# Computational redesign of a minibinder against a DUF2442 domain-containing protein

The target is a DUF2442 domain-containing protein, and the binder is an 85-residue helical minibinder.

Target sequence: MTDIEYVDVVAVKALPDFHLWVRFSNGHEGVRDFRPLIAEGGPMAAQLRDAAVFNGVYVNDDVPAWPNGYEIDATNLHLKMMQEGLLIKTEAAE

Starting binder, the first parent sequence: SEEAFRALLDEVYQILYGGAGDQGRPLRLVFKEIRALEGESEAEQRERLEEALDEAKEIEKQHPEFADVARAIERRIQEFLEEIQ

Co-folded model of the target and the binder:
């Protein structure tokens, strides 16, 4: 059975050096270095090299989004962070 | 059936994100609506998938850049609706 685990991003926080903390709807969270994406991800991603743009990240209908209009698919981000060993499982408090 | 719905969901996801293109917020919201129906009754699925189908048709008309993808999603939803009659 080909099981895609569909998730949402429920929280993000910009960190120094173009790192992003991400929390997913399945209770996973982690920090990912976005410098490779900024360097290699095309014209929209390259705009994130402006720290004011990168630091403006927010959750827009369950995905990370930036003020320039750039968005990242949540399920694919989760998969890449899992493959990179960046995720821990944290249950929601309260 | 739950298996048939999951096939719909996975196929719509692949239509949206399996290629190189960025589909934008309107079609992402349609996918989100479809995804929310997993586990619901077939009656609920039918009702809300007909709404999602109407949304995809509106996106097709208003967003020519997404029209081919929107139409593919419409076709797949229509196929599912015929399966569950």
């Amino acid at each position: 059975m080909t099981d895609i685990e569909y998730v949402d991003v429920v929280a993000v926080k910009a960190l120094p050096d173009f790192h992003l903390w991400v929390r997913f709807s399945n209770g996973h969270e982690g920090v990912r270095d976005f410098r490779p994406l900024i360097a290699e991800g095309g014209p929209m991603a390259a705009q994130l090299r402006d720290a004011a743009v990168f630091n403006g990240v927010y959750v827009n209908d369950d995905v990370p989004a930036w003020p320039n209009g750039y968005e990242i698919d949540a399920t694919n981000l989760h998969l890449k962070m899992m493959q990179e060993g960046l995720l821990i499982k944290t249950e929601a408090a309260e | 059936s739950e298996e048939a719905f999951r096939a719909l969901l996975d196929e719509v996801y692949q239509i949206l994100y399996g290629g190189a293109g960025d589909q934008g917020r309107p079609l992402r919201l349609v996918f989100k609506e479809i995804r929310a129906l997993e586990g619901e009754s077939e009656a609920e699925q039918r009702e809300r998938l007909e709404e999602a189908l109407d949304e995809a048709k509106e996106i097709e008309k208003q967003h020519p850049e997404f029209a081919d993808v929107a139409r593919a999603i419409e076709r797949r939803i229509q196929e599912f609706l015929e399966e569950i009659q």

Every structure and every binding outcome below is computed; none has been measured.

## Across helices 1 and 2

Trial 1 combines L9W + Y13L + R35V. In the parent sequence, L9 and Y13 sit on the binder's helix 1 and R35 on its helix 2. L9 packs on the target's Y6. Y13 packs on the target's Y6, D73 and T75 and hydrogen-bonds to D73. R35 packs on Y6 and V7, hydrogen-bonds to the backbone of Y6 and forms a salt bridge with D8.

Binding to the target is predicted to be greatly diminished by this combination, and the parent sequence stays. The model gives no reliable placement for the variant, so its new contacts cannot be read. A likely factor is polarity: neither L13 nor V35 has a side chain that can replace the lost hydrogen bonds or the salt bridge.

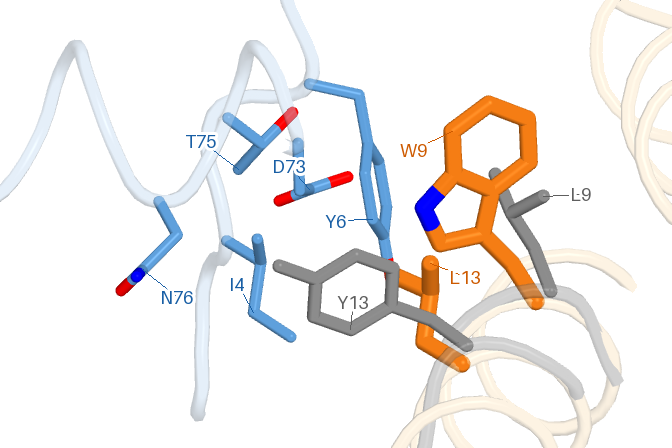
Close-up of L9W and Y13L, laid onto the earlier design's pose, with old side chains gray, new ones orange and the target's I4, Y6, D73, T75 and N76 blue. Each close-up shows one of several predicted models, with close polar atoms joined by dashes; the discussion ignores those that don't recur across predictions.

Trial 2 takes L9N + R28V. L9 again starts from its packing on the target's Y6. R28, on helix 2, packs on the target's V63, forms a salt bridge with E71 and hydrogen-bonds to the backbone of N60 and D61.

In simulations of the complex, the L9N + R28V variant is predicted to bind less favorably than the parent sequence, which is kept. Again no dependable pose emerges. V28 carries no charge to pair with E71, and N9 puts a polar group where a nonpolar one met Y6; either change could contribute.

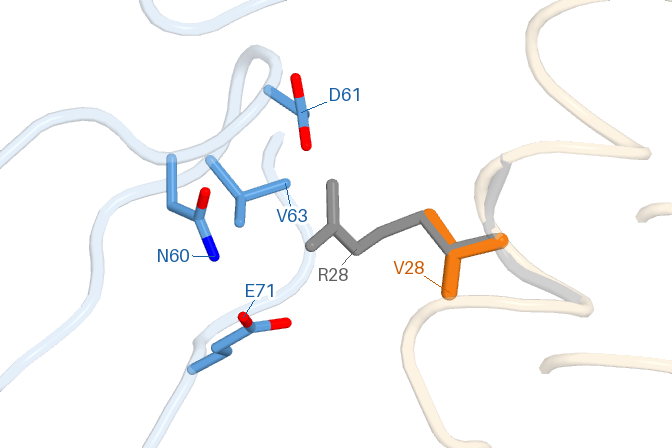
Close-up of R28V, laid onto the earlier design's pose, with the target's N60, D61, V63 and E71.

## The loop and its flanks

Trial 3 pairs Q23N + R25K. Q23 lies in the loop between helices 1 and 2 and has no steady contact with the target. R25, at the start of helix 2, forms a salt bridge with the target's D61.

Q23N + R25K against the parent sequence, on predicted binding, is roughly a tie, and the parent sequence is not replaced. N23 still finds no steady partner, while K25 keeps the salt bridge with D61. The likely reason for the small effect is that lysine preserves arginine's positive charge.

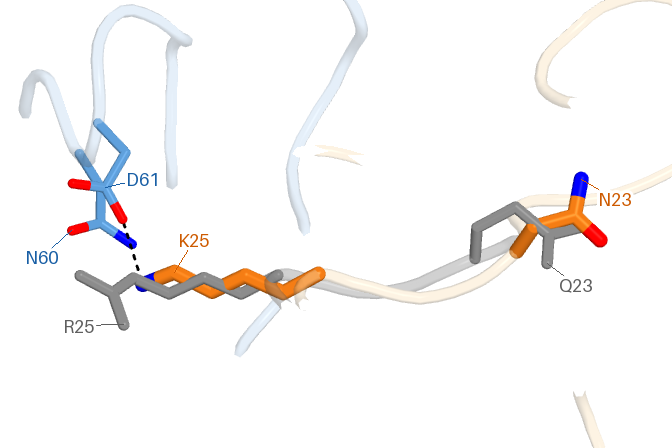
Close-up of R25K and Q23N, with the target's N60 and D61.

Trial 4 joins Y17M + Q23N. Y17, on helix 1, packs on the target's D73; Q23 is still without a steady contact.

The upshot for the Y17M + Q23N variant is that it is predicted to bind the target better, and it becomes the new parent sequence. M17 packs on both D73 and N76, while N23 remains free of steady contacts. Elsewhere, the binder's D22 now packs on the target's I72 and hydrogen-bonds to the backbone of D73, and R25 adds a salt bridge with E71. In exchange, R28 loses its hydrogen bonds to the backbone of N60 and D61. Methionine's flexible, nonpolar side chain may suit this spot, though the trial does not separate it from Q23N.

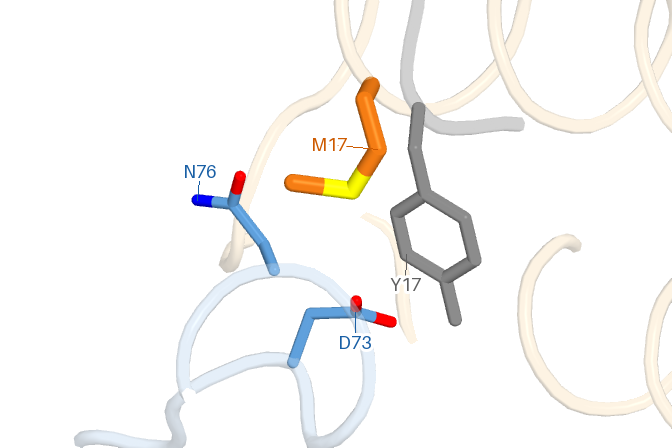
Close-up of Y17M, with the target's D73 and N76.

Trial 5 tests Y13A + M17N. In the current parent sequence, Y13 packs on the target's I4, Y6, D73 and T75, hydrogen-bonds to D73 and also hydrogen-bonds to the backbone of N76. M17 packs on D73 and N76.

Relative to the parent sequence, Y13A + M17N makes the predicted interaction with the target much weaker, so neither swap is carried forward. The variant has no trustworthy pose. Alanine is far smaller than tyrosine and has no hydroxyl group, so it probably leaves much of Y13's work undone; the share due to M17N is unknown.

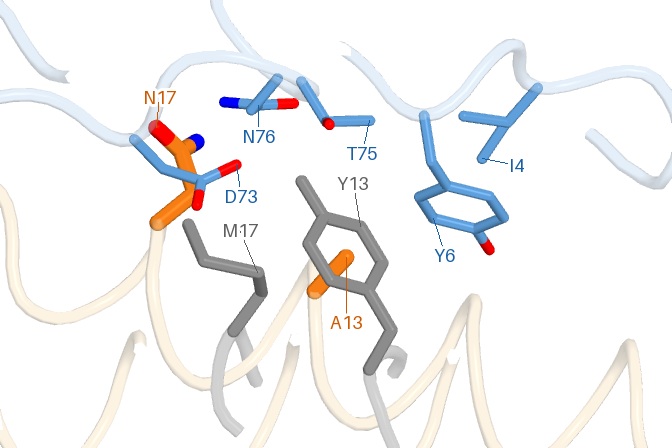
Close-up of Y13A and M17N, with the target's I4, Y6, D73, T75 and N76.

## The length of helix 1, with partners on helix 2

Trial 6 examines R6I + D10E + Y13H, all on helix 1. R6 packs on the target's Y6 and hydrogen-bonds to the backbone of I4. D10 packs on I4 and hydrogen-bonds to Y6. Y13 holds the same broad set of contacts as in trial 5.

Binding to the target is predicted to be strongly diminished by the three swaps together, and the parent sequence is retained. The new side chains cannot be placed with confidence. Isoleucine cannot make R6's hydrogen bond, which is one plausible loss among the three.

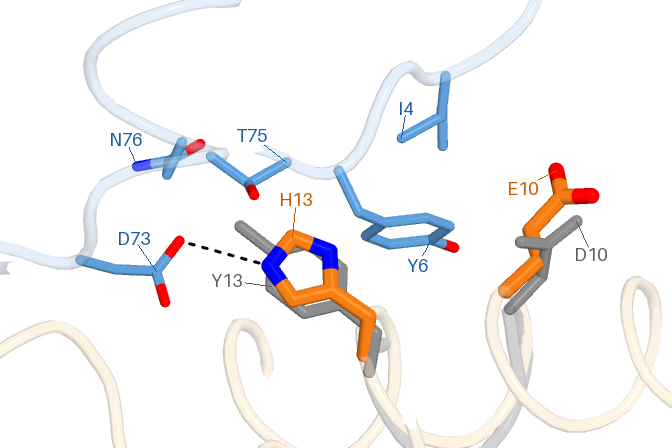
Close-up of Y13H and D10E, with the target's I4, Y6, D73, T75 and N76.

Trial 7 sets Y13M beside F31N. Y13 keeps its contacts with the target's I4, Y6, D73, T75 and N76, and F31, on helix 2, packs on Y6.

In simulations of the complex, the Y13M + F31N variant is predicted to bind far less favorably than the parent sequence, which remains in place. No clear arrangement of the new residues is available. Both swaps remove an aromatic ring from the neighborhood of the target's Y6, a probable cost that the trial cannot divide between them.

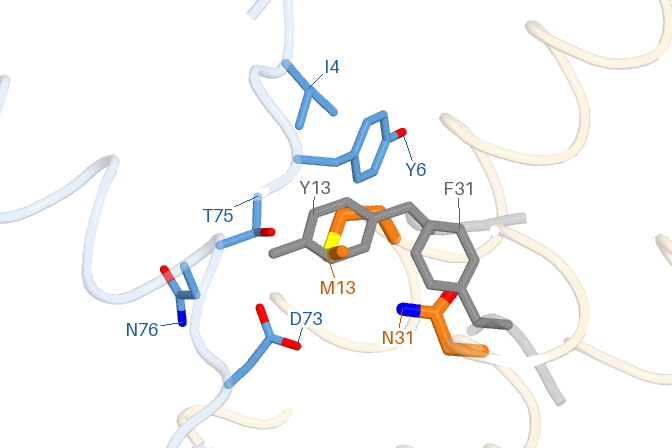
Close-up of Y13M and F31N, with the target's I4, Y6, D73, T75 and N76.

Trial 8 brings R6I and Y13A together. R6 supplies packing on the target's Y6 and a hydrogen bond to the backbone of I4; Y13 spans I4, Y6, D73, T75 and N76.

R6I + Y13A against the parent sequence, on predicted binding, gives a large advantage to the parent sequence, which therefore stays. The modelled pose is too uncertain to show replacement contacts. Both new side chains are nonpolar and unable to hydrogen-bond, which likely hurts where both old ones did so.

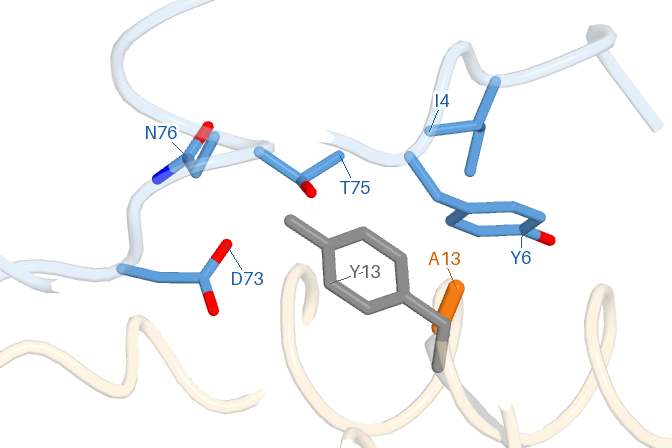
Close-up of Y13A, with the target's I4, Y6, D73, T75 and N76.

Trial 9 couples D10S with R35F. D10 packs on the target's I4 and hydrogen-bonds to Y6. R35 packs on Y6 and V7, hydrogen-bonds to the backbone of Y6 and forms a salt bridge with D8.

The D10S + R35F variant is predicted to bind the target much worse, and the parent sequence is unchanged. Its contacts cannot be assigned reliably. Phenylalanine could still pack, but it has no charge to offer D8, a likely part of the loss.

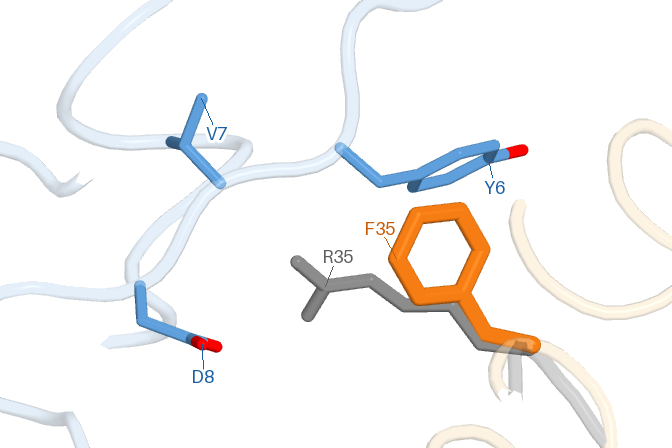
Close-up of R35F, laid onto the earlier design's pose, with the target's Y6, V7 and D8.

## The charged side of helix 2

Trial 10 changes R25F + R28Y + K32R. R25 forms salt bridges with the target's D61 and E71, R28 packs on V63 and forms a salt bridge with E71, and K32 forms one with D62.

Relative to the parent sequence, R25F + R28Y + K32R makes the predicted interaction with the target far weaker, and none of the swaps is kept. The pose is unresolved. Two positive charges vanish opposite acidic residues, probably at a cost; K32R preserves its charge, and its own effect is hidden by the others.

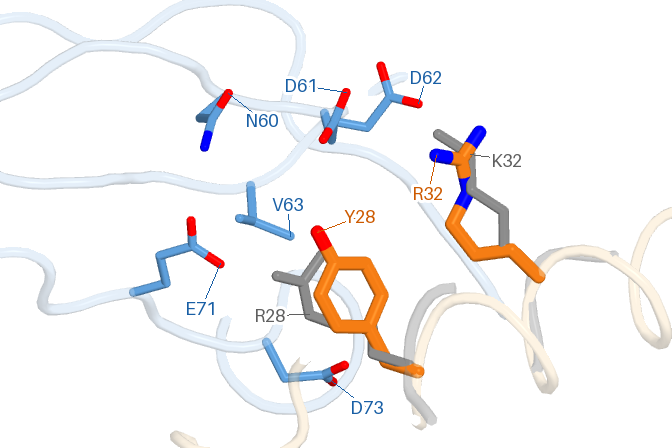
Close-up of R28Y and K32R, laid onto the earlier design's pose, with the target's N60, D61, D62, V63, E71 and D73.

Trial 11 considers M17F + L29I + K32R. M17 packs on the target's D73 and N76, L29 has only a faint contact with D61, and K32 forms its salt bridge with D62.

Binding to the target is predicted to be severely diminished by this set, and the parent sequence carries on. With no confident placement of F17, I29 or R32, the contacts do not explain the result. All three swaps are conservative in polarity or charge, so the loss cannot be traced to either property.

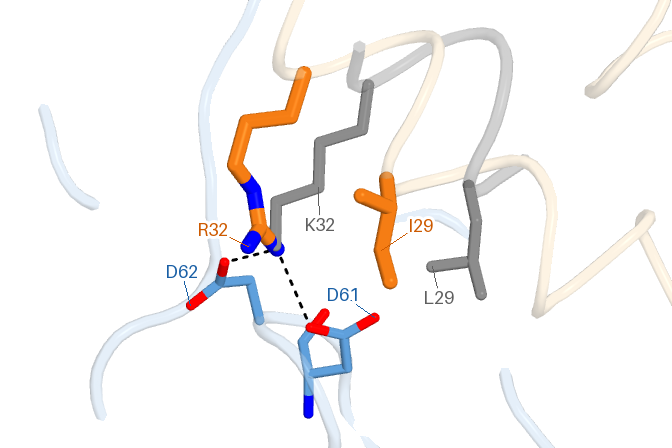
Close-up of K32R and L29I, with the target's D61 and D62.

## Helix 1 and positions beyond the contact surface

Trial 12 introduces A4L + Q14L + Q78E. A4, on helix 1, and Q78, on helix 4, have no steady contact with the target. Q14, on helix 1, only grazes the target's I4.

In simulations of the complex, the A4L + Q14L + Q78E variant is predicted to bind more favorably than the parent sequence, and it takes over that role. L14 now packs on I4, whereas L4 and E78 still have no steady contact. A nonpolar leucine plausibly suits I4 better than a polar glutamine does, but the other two swaps may also contribute.

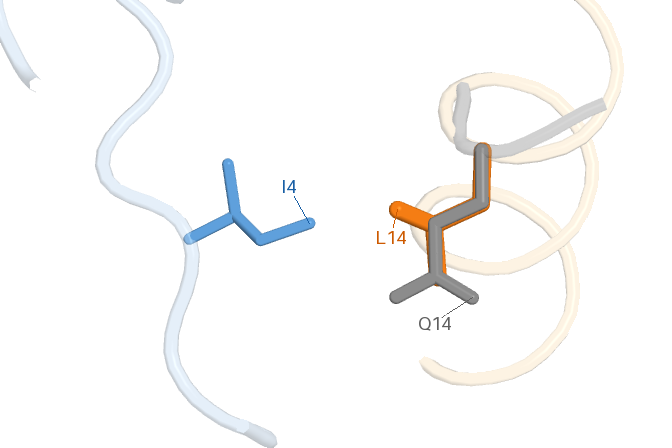
Close-up of Q14L, with the target's I4.

Trial 13 links L16F + G24A. Neither L16, on helix 1, nor G24, in the loop, has a steady contact with the target.

L16F + G24A against the parent sequence, on predicted binding, gives the advantage to the variant, which becomes the new parent sequence. F16 makes only slight contact with D73, and A24 makes no steady one. The larger change is at N23, unswapped here: it packs on the target's Y70, pairs backbone to backbone with E71, and hydrogen-bonds to the backbone of E71 through its side chain. Alanine is less flexible than glycine and may steady the loop, though this remains a guess.

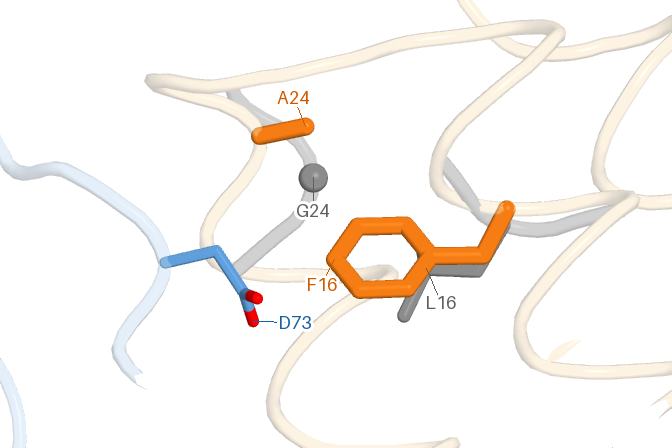
Close-up of L16F and G24A, with the target's D73.

## The rim: charged residues, loop and helix 1

Trial 14 substitutes R6K + K32E + R35E. R6 packs on the target's Y6 and hydrogen-bonds to the backbone of I4. K32 forms a salt bridge with D62 and now hydrogen-bonds to the backbone of D61. R35 packs on Y6, hydrogen-bonds to its backbone and forms a salt bridge with D8.

The R6K + K32E + R35E variant is predicted to bind the target far worse, and the parent sequence stands. K6 keeps the hydrogen bond to I4's backbone and gains a salt bridge with D3, but loses its packing on Y6. E32 has no steady contact, and E35 retains only the packing on Y6. Placing negative charges near the acidic D62 and D8 likely causes repulsion.

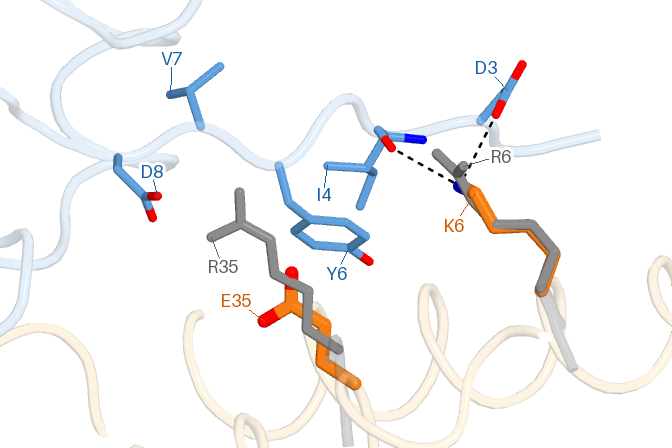
Close-up of R6K and R35E, with the target's D3, I4, Y6, V7 and D8.

Trial 15 applies R6L + D22L + K32H. R6 and K32 begin with the contacts given in trial 14. D22, in the loop, packs on the target's I72 and hydrogen-bonds to the backbone of D73.

Relative to the parent sequence, R6L + D22L + K32H makes the predicted interaction with the target much weaker, so the parent sequence is kept. L6 has no steady contact, and H32 has only a weak one with D61. L22 packs on Y70 and I72 but gives up the hydrogen bond, and N23 loses its backbone pairing with E71. The extra nonpolar packing apparently does not make up for the polar contacts lost across the three sites.

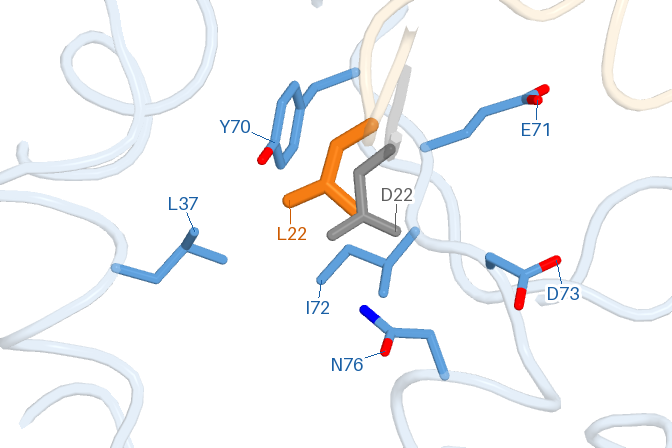
Close-up of D22L, with the target's L37, Y70, E71, I72, D73 and N76.

Trial 16 explores L9V + D22Y + A56L. L9 packs on the target's Y6 and hydrogen-bonds to it through the binder's own backbone. D22 meets I72 and the backbone of D73, while A56, on helix 3, has no steady contact.

Binding to the target is predicted to be heavily diminished by these swaps, and the parent sequence persists. V9 still packs on Y6 but loses the backbone hydrogen bond. Y22 packs on Y70 instead of I72 and no longer bonds to D73, and L56 remains without contact. L29 gains packing on D61, while N23 loses its backbone pairing with E71 and R35 its hydrogen bond to Y6's backbone. The lost hydrogen bonds probably outweigh the new packing.

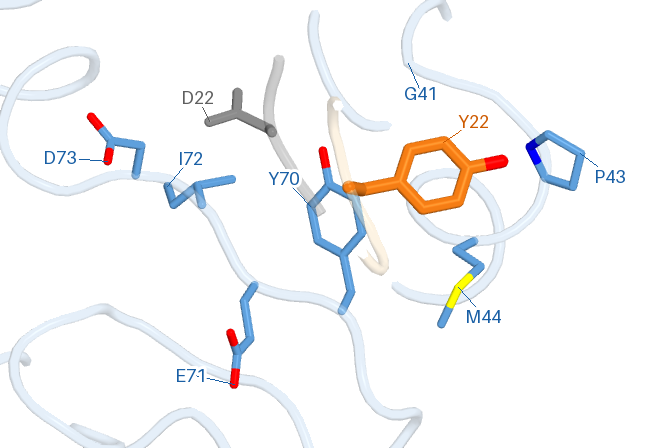
Close-up of D22Y, with the target's G41, P43, M44, Y70, E71, I72 and D73.

Trial 17 assembles Y13H + F16Q + R25Y. Y13 retains its wide contact set, F16 lightly touches the target's D73, and R25 packs on E71 and forms salt bridges with D61 and E71.

In simulations of the complex, the Y13H + F16Q + R25Y variant is predicted to bind far less favorably than the parent sequence, which is retained. H13 still packs on Y6 and T75 and hydrogen-bonds to D73, but loses I4 and the bond to N76's backbone. Q16 touches D73 as lightly as before, and Y25 only skims E71. L14 also loses I4, and K32 its bond to D61's backbone. Loss of R25's charge is a likely contributor.

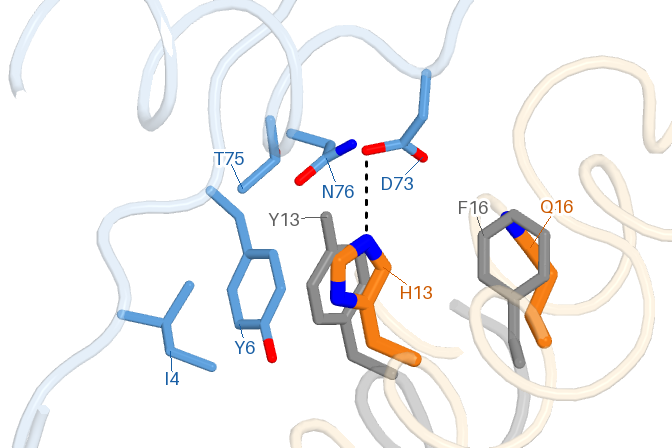
Close-up of Y13H and F16Q, with the target's I4, Y6, D73, T75 and N76.

## What this target wants from a binder

The overall best is the parent sequence from trial 13, which differs from the start by A4L, Q14L, L16F, Y17M, Q23N, G24A and Q78E. It is predicted to bind far better than the starting binder.

Final binder: SEELFRALLDEVYLIFMGGAGDNARPLRLVFKEIRALEGESEAEQRERLEEALDEAKEIEKQHPEFADVARAIERRIEEFLEEIQ

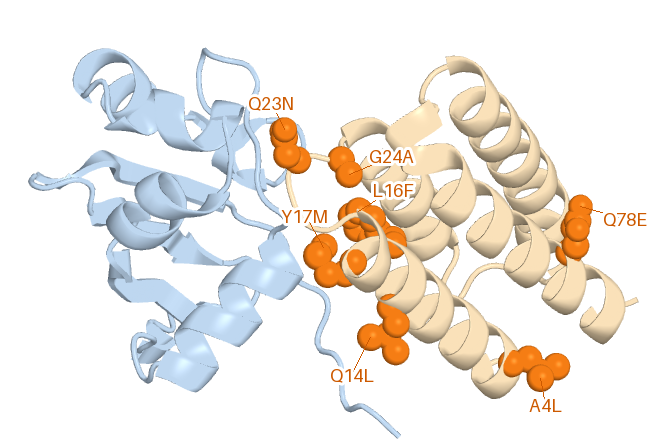
The whole final complex, with the target pale blue, the binder pale orange and the side chains that differ from the start shown as orange spheres.

The predictions favor a binder that joins two kinds of surface. Helix 1 supplies a mixed one against the target's I4, Y6, D73, T75 and N76. Tyrosine is favored at position 13: leucine, alanine, histidine and methionine all appear in much weaker variants, although always with other swaps. Leucine at 9 and aspartate at 10 likewise outlast every combination that replaces them. Nonpolar side chains are favored at 14, against I4, and at 17, where methionine is the best choice seen.

Helix 2 supplies positive charge against D8, D61, D62 and E71. The predictions favor arginine at 28 and 35, a positive residue at 25, where lysine is tolerated, and lysine at 32, where arginine has been tried only in company. R6 adds a hydrogen bond to I4's backbone, and F31 adds an aromatic surface for Y6. In the loop, D22 and N23 are favored for their polar contacts with the strand that holds E71, I72 and D73.

What the predictions advise against is uncharged or acidic residues in place of the helix 2 arginines and lysine, small residues at 13, and nonpolar or aromatic replacements for D22. Since every trial combines swaps, these remain preferences for positions in context, not measured contributions of single residues.